Shaping a minibinder for a bacterial DUF1150 family protein

The target is a bacterial DUF1150 family protein, or possibly one domain of it: MNYKLPFGQSEIGNIVYVKAVAIADLPDAIQDEARAQADGADTLYAVHREDGEQLALVVDRDLAYALARQNDFSPVSIH

The starting binder has 93 residues: SRRLAKILLRLYLQNKSLLMSLGVSEKEIVDMFLEGKEKGPKVFLKKLYSIYEEAKKRVPEDSTHGRMIKNFLNNYDEMWKIVEEVEKEEAQN

Here is the predicted structure of the unmutated complex.
């Protein structure tokens, strides 16, 4: 018996996660500029695939979600 | 300028992980950033374009990285125009 799952395998395989990253872990030349643009915040946001591969590292969370969508990734709503 | 510096930092942060996965060292990427601070974000864009045009020959198009490369290359001209608009606006002051 074969049938399709309600969401399709491509949607399941396109899940990405947004993870906070400390600015202090960046090269010195980048830290100063990142802090200035983040209004002194200490955190950036990394976009990861479910297998842990990092796709992007950005200054704000909304940008992380926008980049995921631009690359045809589907965020999964977790209840 | 502040707006050009924001564009440059965004280019660095968006592309660092992919560049490193393609074999570009962190030092090289930082050097690209520093050159962009001196000469403007278009220098960074040109380097990204050159690296990604070469990489698309050896990265599967339907892979995660292949899609990111394709997205950048398809949007390169638009990003170039955005930088030009910011440069023009700042030159008017």
């Amino acid at each position: 018996m074969n049938y399709k799952l309600p969401f399709g395998q491509s949607e399941i395989g396109n899940i990405v996660y947004v993870k906070a990253v400390a600015i202090a872990d960046l090269p010195d030349a980048i830290q100063d500029e990142a802090r200035a643009q983040a209004d002194g915040a200490d955190t950036l946001y990394a976009v990861h695939r479910e297998d842990g591969e990092q796709l992007a590292l950005v200054v704000d969370r909304d940008l992380a979600y926008a980049l995921a969508r631009q690359n045809d990734f589907s965020p999964v709503s977790i209840h | 300028s502040r707006r050009l510096a924001k564009i440059l930092l965004r280019l660095y942060l968006q592309n660092k992980s992919l560049l490193m996965s393609l074999g570009v060292s962190e030092k090289e990427i930082v050097d690209m950033f520093l050159e962009g601070k001196e000469k403007g974000p278009k220098v960074f864009l040109k380097k990204l374009y050159s690296i990604y045009e070469e990489a698309k020959k050896r990265v599967p198009e339907d892979s995660t990285h292949g899609r990111m490369i394709k997205n950048f290359l398809n949007n390169y001209d638009e990003m170039w125009k955005i930088v030009e608009e910011v440069e023009k606006e700042e030159a008017q002051n």

The site includes a helical stretch of the target bearing Ile30, Glu33, Ala34 and Gln37, and strands bearing the hydrophobic Leu44, Leu55, Leu57 and Val58, with charged Arg49 and Glu53 in a loop. The binder meets it with its first, second and fourth helices. None of these binders has been made or tested; all structures and outcomes are computed. Each design modifies the running best, initially the starting binder.

Think of tyrosine in place of His65 and leucine in place of Arg67, in the fourth helix, as a predicted downgrade to binding. His65 hydrogen bonds to target Glu53, whereas tyrosine finds no stable partner. Leucine removes a positive charge near target Arg49 but only grazes target Asp51, and the binder shifts. The lost hydrogen bond may outweigh any relief of repulsion.

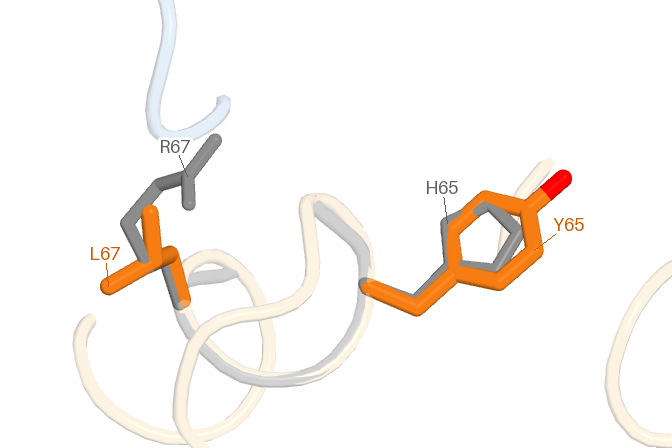
Tyr65 and Leu67, with the old binder overlaid on the new pose, old side chains gray and new ones orange; target residues, blue elsewhere, are too distant to draw. These views use one predicted model apiece and draw its polar contacts as dashes; the discussion ignores those that don't recur across predictions.

The binder is altered by alanine in place of Leu13 and valine in place of Met68. Its predicted grip is thereby greatly loosened. Leu13, in the first helix, nestles against target Leu44, Leu57 and Val58 and shares a backbone hydrogen bond with Leu57, while Met68, in the fourth, rests on target Leu55. With both shortened, no reliable binding position emerges, probably because too much hydrophobic contact is lost.

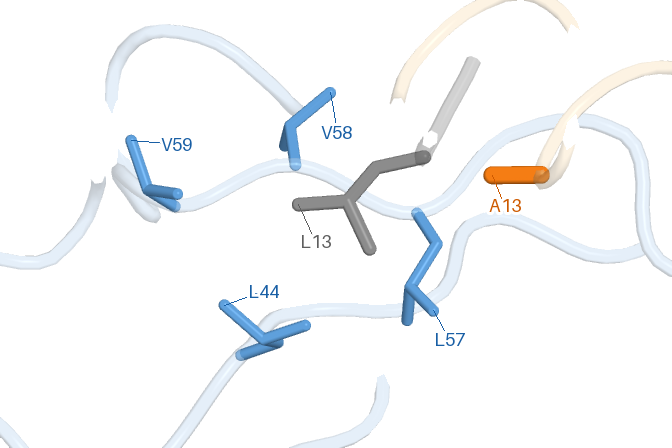
Alanine in place of Leu13, near target Leu44, Leu57, Val58 and Val59.

Swapped into the running best, isoleucine in place of Leu9 impairs predicted binding. This first-helix residue keeps its contacts with target Ala34 and Gln37 but loses Glu33. The binder shifts, and even new salt bridges, from its Arg2 to target Asp39 and its Lys37 to target Glu33, do not compensate. Equal size evidently does not guarantee equal fit.

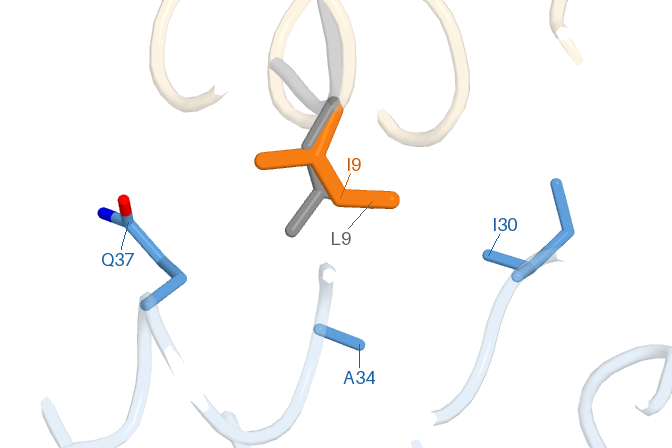
Isoleucine in place of Leu9, by target Ile30, Ala34 and Gln37, with the old binder overlaid on the new pose.

The variant with isoleucine in place of Thr64 outperforms the running best in predicted binding. Threonine, in the fourth helix, hydrogen bonds to target Arg49 and touches Leu55 and Phe73. Isoleucine gives up the bond but lies against all three and target Asn14, while binder Met68 also reaches Phe73. This largely greasy patch seems to prefer added hydrocarbon to a hydroxyl. Ile64 is carried forward.

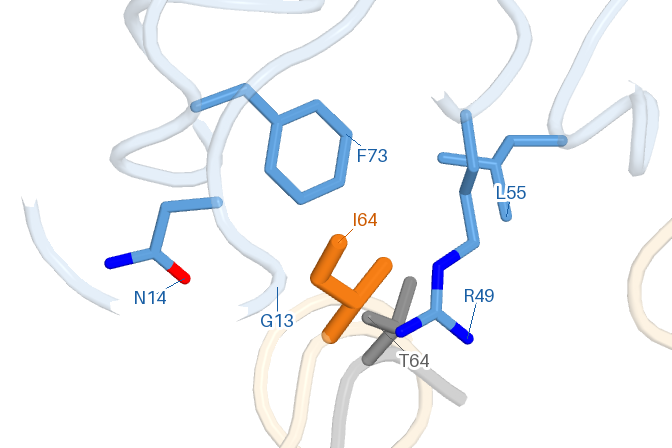
Isoleucine in place of Thr64, among target Asn14, Arg49, Leu55 and Phe73.

Think of isoleucine in place of Leu9, now with phenylalanine in place of Gln14, as a predicted upgrade. Ile9 this time keeps leucine's contacts. Gln14, also in the first helix, touches target Leu67 and makes a backbone hydrogen bond with target Leu57. Phenylalanine preserves both and spreads onto target Ala56, Val58 and Phe73, nonpolar partners well suited to a ring. Since Ile9 alone fared worse earlier, Phe14 is the likelier contributor, though this design cannot separate them. Both are kept.

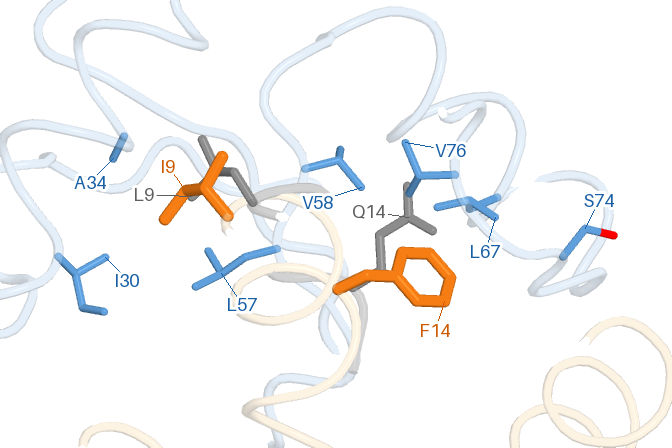
Phe14 and Ile9, with target Ile30, Ala34, Leu57, Val58 and Leu67.

The binder is next altered by valine in place of Ile9 and isoleucine in place of Lys16. Its modelled grip is loosened. The shorter valine no longer reaches target Ala34, while position 16 only brushes the target with either side chain. The binder shifts and its Phe14 leaves target Phe73, so a small loss of packing may have wider effects.

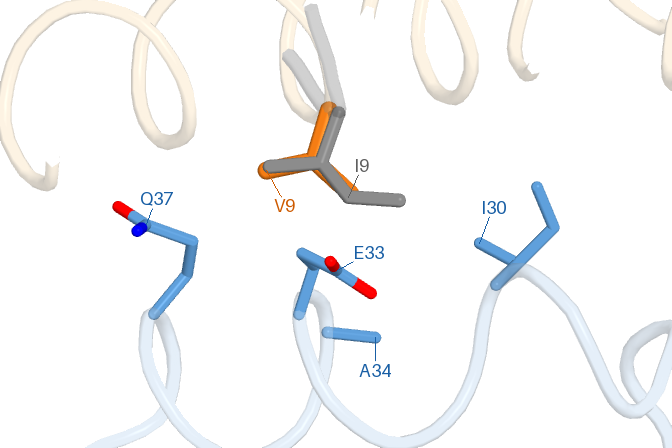
Valine in place of Ile9, beside target Ile30, Glu33, Ala34 and Gln37.

Swapped into the second helix, glutamine in place of Lys27 and tyrosine in place of Phe33 boost predicted binding. Neither residue at position 27 holds a lasting target contact. Tyr33 stays on target Ile30 but loses Glu33, and binder Ile9 now reaches Ile30 too. These contacts do not clearly explain the gain. Both changes join the running best.

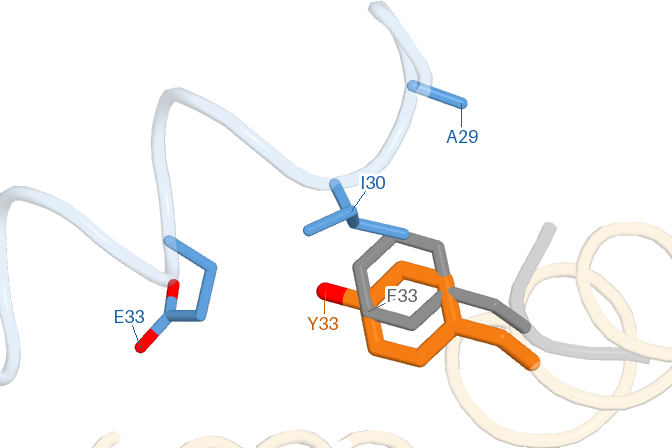
Tyrosine in place of Phe33, near target Ala29, Ile30 and Glu33.

The variant with leucine in place of Phe14 and phenylalanine in place of Asn71 falls far below the running best in computed binding. Phe14, which by now lies against target Tyr3, Ala56 and Val58, gives way to a residue that only skims the surface and lacks the backbone bond to target Leu57. Binder Asn71, in the fourth helix, hydrogen bonds to the backbone of target Lys4, which a phenyl ring cannot do. Either loss could matter.

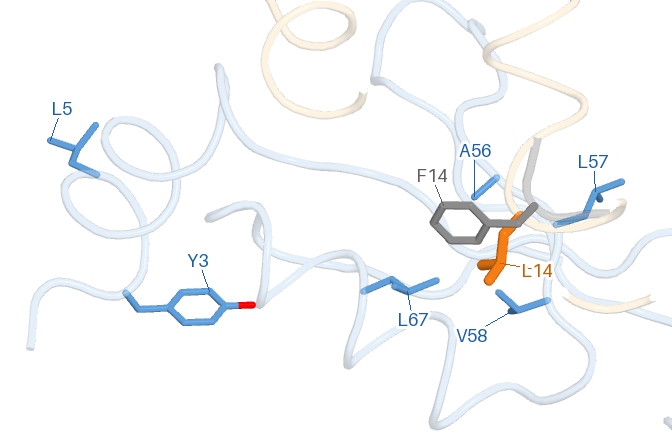
Leucine in place of Phe14, near target Tyr3, Ala56, Leu57, Val58 and Leu67.

Think of methionine in place of Phe14 as a large predicted downgrade. Methionine settles against target Leu67, losing the ring's contacts and the backbone bond to target Leu57. With this change isolated, hydrophobicity alone looks insufficient: a broad, rigid ring probably fits where a flexible chain cannot.

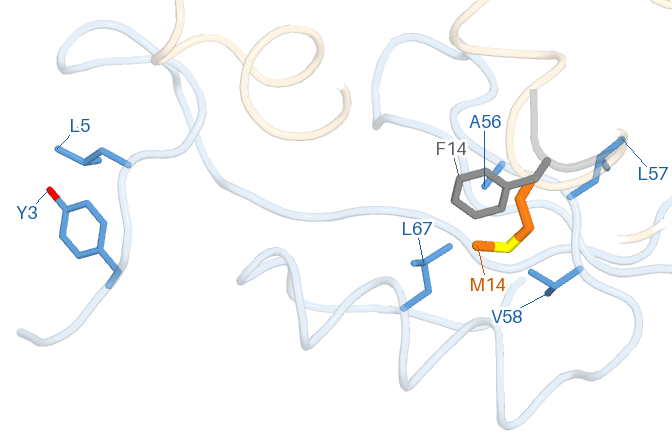
Methionine in place of Phe14, near target Tyr3, Ala56, Leu57, Val58 and Leu67.

The binder is altered by asparagine in place of Ser17, in the first helix. Its expected grip stays about as it was. Both small polar residues hydrogen bond to target Gln54 and lie against Gln54 and Leu55, so they appear to do the same job. Serine is retained.

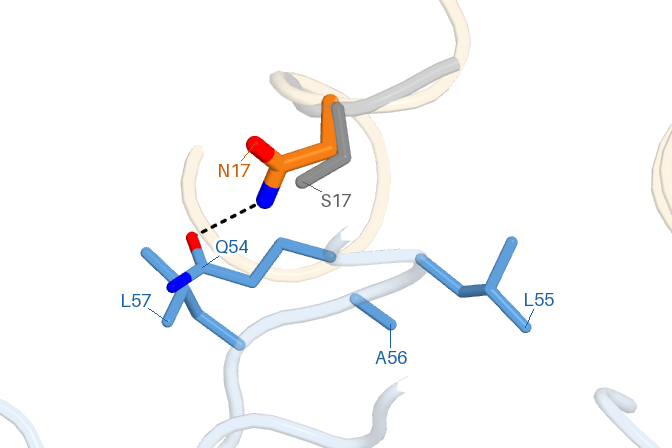
Asparagine in place of Ser17, beside target Gln54, Leu55, Ala56 and Leu57.

Swapped into the running best, tyrosine in place of Val59 and arginine in place of Asn75 impair modelled binding. Position 59, in a loop, has no persistent target contact before or after. Position 75, in the fourth helix, trades a glancing touch on target Lys4 for similar ones on Ser74 and Pro75. Binder Phe14 and Asn71 even gain contacts, leaving the decline unexplained.

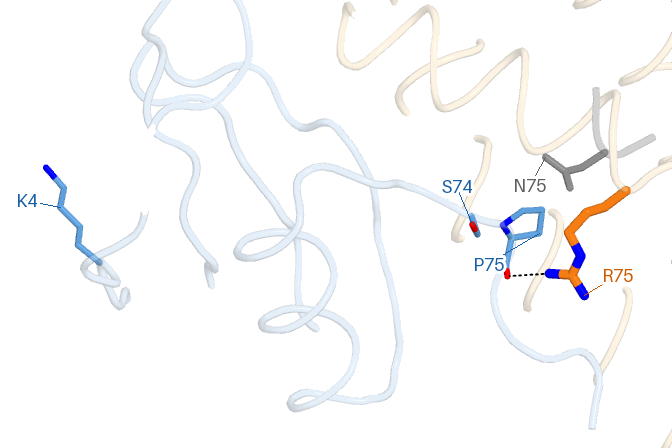
Arginine in place of Asn75, near target Lys4, Ser74 and Pro75.

The variant with arginine in place of Leu13 badly underperforms the running best in predicted binding. Leucine sits against target Leu44 and Leu57, whereas the arginine variant has no dependable placement. A long, charged side chain is presumably costly to bury among leucines.

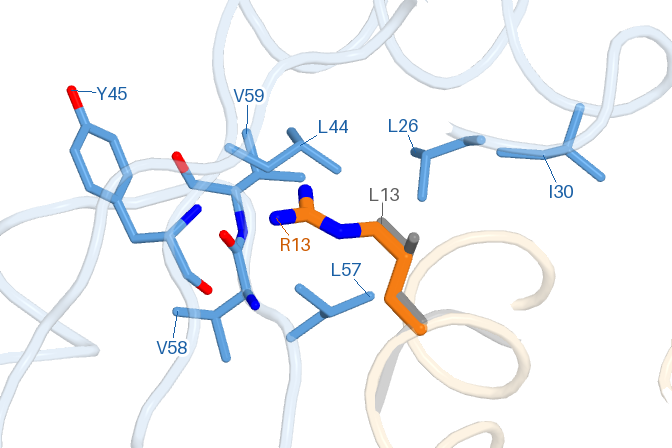
Arginine in place of Leu13, overlaid on the earlier pose among target Leu26, Ile30, Leu44 and Leu57.

Think of valine in place of both Leu11 and Leu13 as a steep downgrade to predicted binding. Position 11 loses its contact with target Met1. Val13 still touches target Leu44 and Leu57, but the backbone hydrogen bond disappears, and binder Phe14 leaves target Ala56. Valine, shorter and less comfortable in helices, may seat this segment poorly.

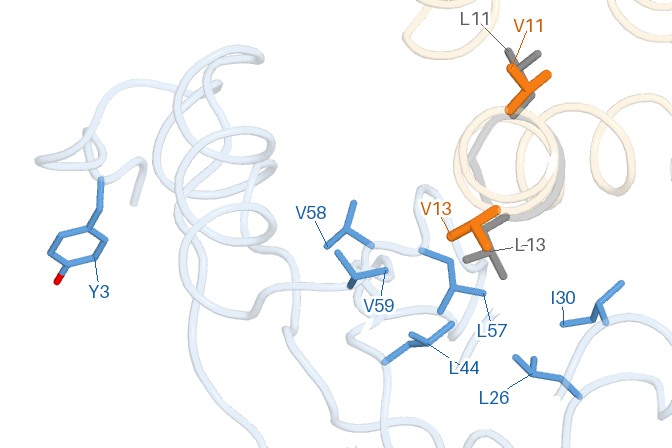
Val11 and Val13, with target Tyr3, Leu44, Leu57 and Val58.

The binder is altered by glutamate in place of Tyr12, in the first helix. Its predicted grip is sharply loosened. Tyrosine leans on target Ile30, and without it no trustworthy complex is obtained. A carboxylate is likely a poor substitute for a ring covering this hydrophobic residue.

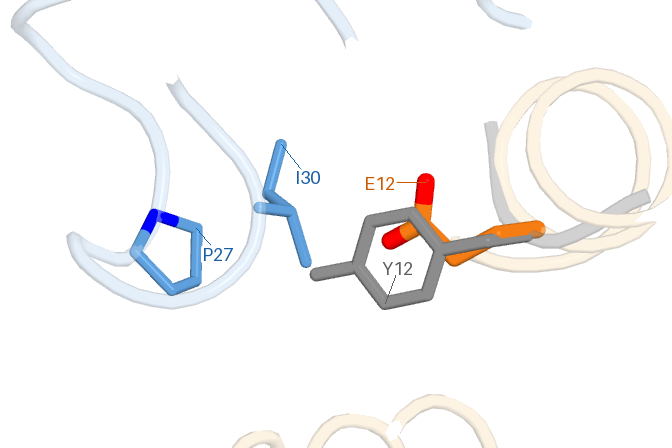
Glutamate in place of Tyr12, overlaid on the earlier pose near target Pro27 and Ile30.

Swapped into the first helix, serine in place of Ala5 and leucine in place of Arg10 severely impair computed binding. Position 5 just brushes target Glu33 either way, and position 10 exchanges faint contacts with target Tyr3 and Gln37 for one with Val59. Binder Ser21 gains a hydrogen bond to target Glu53. Nothing here accounts for so large a drop.

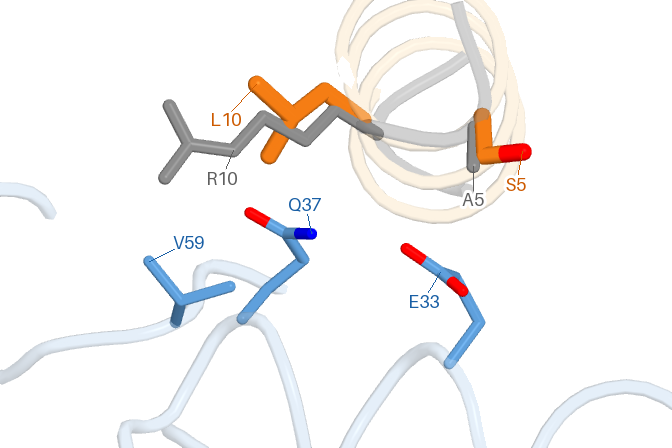
Ser5 and Leu10, near target Glu33, Gln37 and Val59.

The variant with histidine in place of Arg10 and methionine in place of Phe14 underperforms the running best in predicted binding. Histidine sits against target Gln37 and Val59, more firmly than arginine meets the target, but methionine again loses the ring's packing and the backbone bond, and the binder shifts. The decline is milder than with Met14 alone, suggesting that His10 partly compensates.

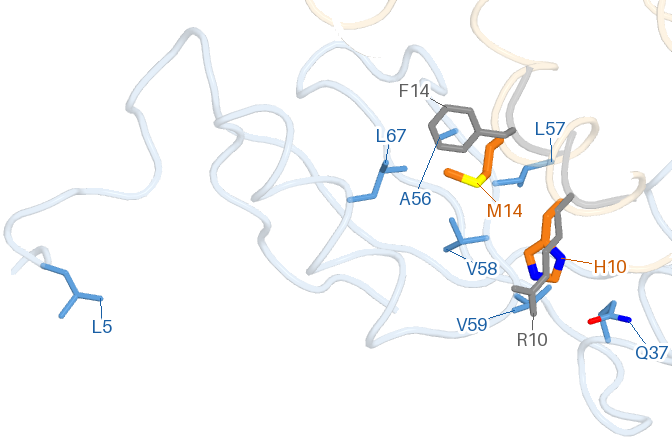
His10 and Met14, by target Gln37, Ala56, Leu57, Val58 and Val59, with Leu5 and Leu67 also drawn.

Think of glutamine in place of Leu13 and proline in place of Val30 as a major predicted downgrade. No credible binding position is found. Glutamine replaces the hydrocarbon facing target Leu44 and Leu57 with a polar amide, while proline could distort the second helix where Val30 meets target Pro27. Either might be responsible.

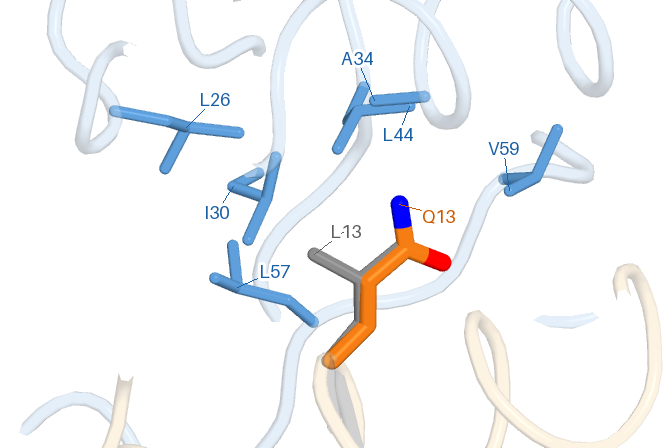
Glutamine in place of Leu13, overlaid on the earlier pose among target Leu26, Ile30, Leu44 and Leu57.

The overall best design carries Ile9, Phe14, Gln27, Tyr33 and Ile64, and is predicted to bind far better than the starting binder, with a confidently modelled interface. Its sequence is: SRRLAKILIRLYLFNKSLLMSLGVSEQEIVDMYLEGKEKGPKVFLKKLYSIYEEAKKRVPEDSIHGRMIKNFLNNYDEMWKIVEEVEKEEAQN

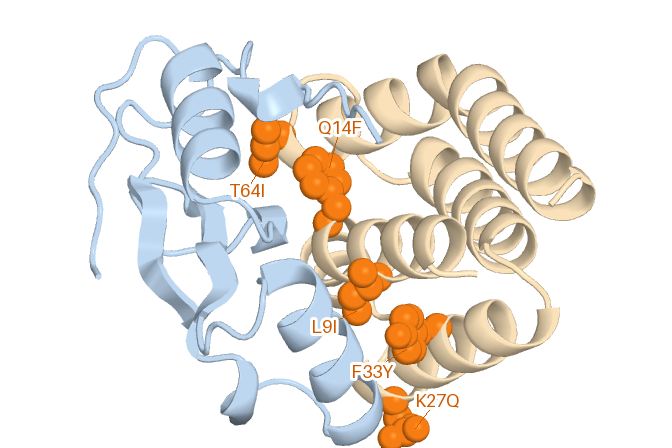
The whole final complex, with the target pale blue, the binder pale orange and side chains that differ from the start as orange spheres.

The predictions favor a hydrophobic center on the binder's first helix: leucine at 13 against target Leu44 and Leu57, and phenylalanine at 14 against target Tyr3, Ala56 and Val58, both with backbone hydrogen bonds to Leu57. Around target Ile30 they favor the ring of binder Tyr12, accompanied by Ile9 and Tyr33. On the fourth helix, they prefer isoleucine to threonine at 64, which joins Met68 against target Phe7 and Leu55.

Polar contacts complete the favored interface: binder serine or asparagine at 17 to target Gln54, and, though tested only in paired changes, binder His65 to target Glu53 and binder Asn71 to the backbone of target Lys4. The predictions argue against charge at binder positions 12 and 13, smaller or polar residues at 13, and non-aromatic replacements at 14. They also advise caution at positions that scarcely touch the target, since changes there can prove costly without an evident reason.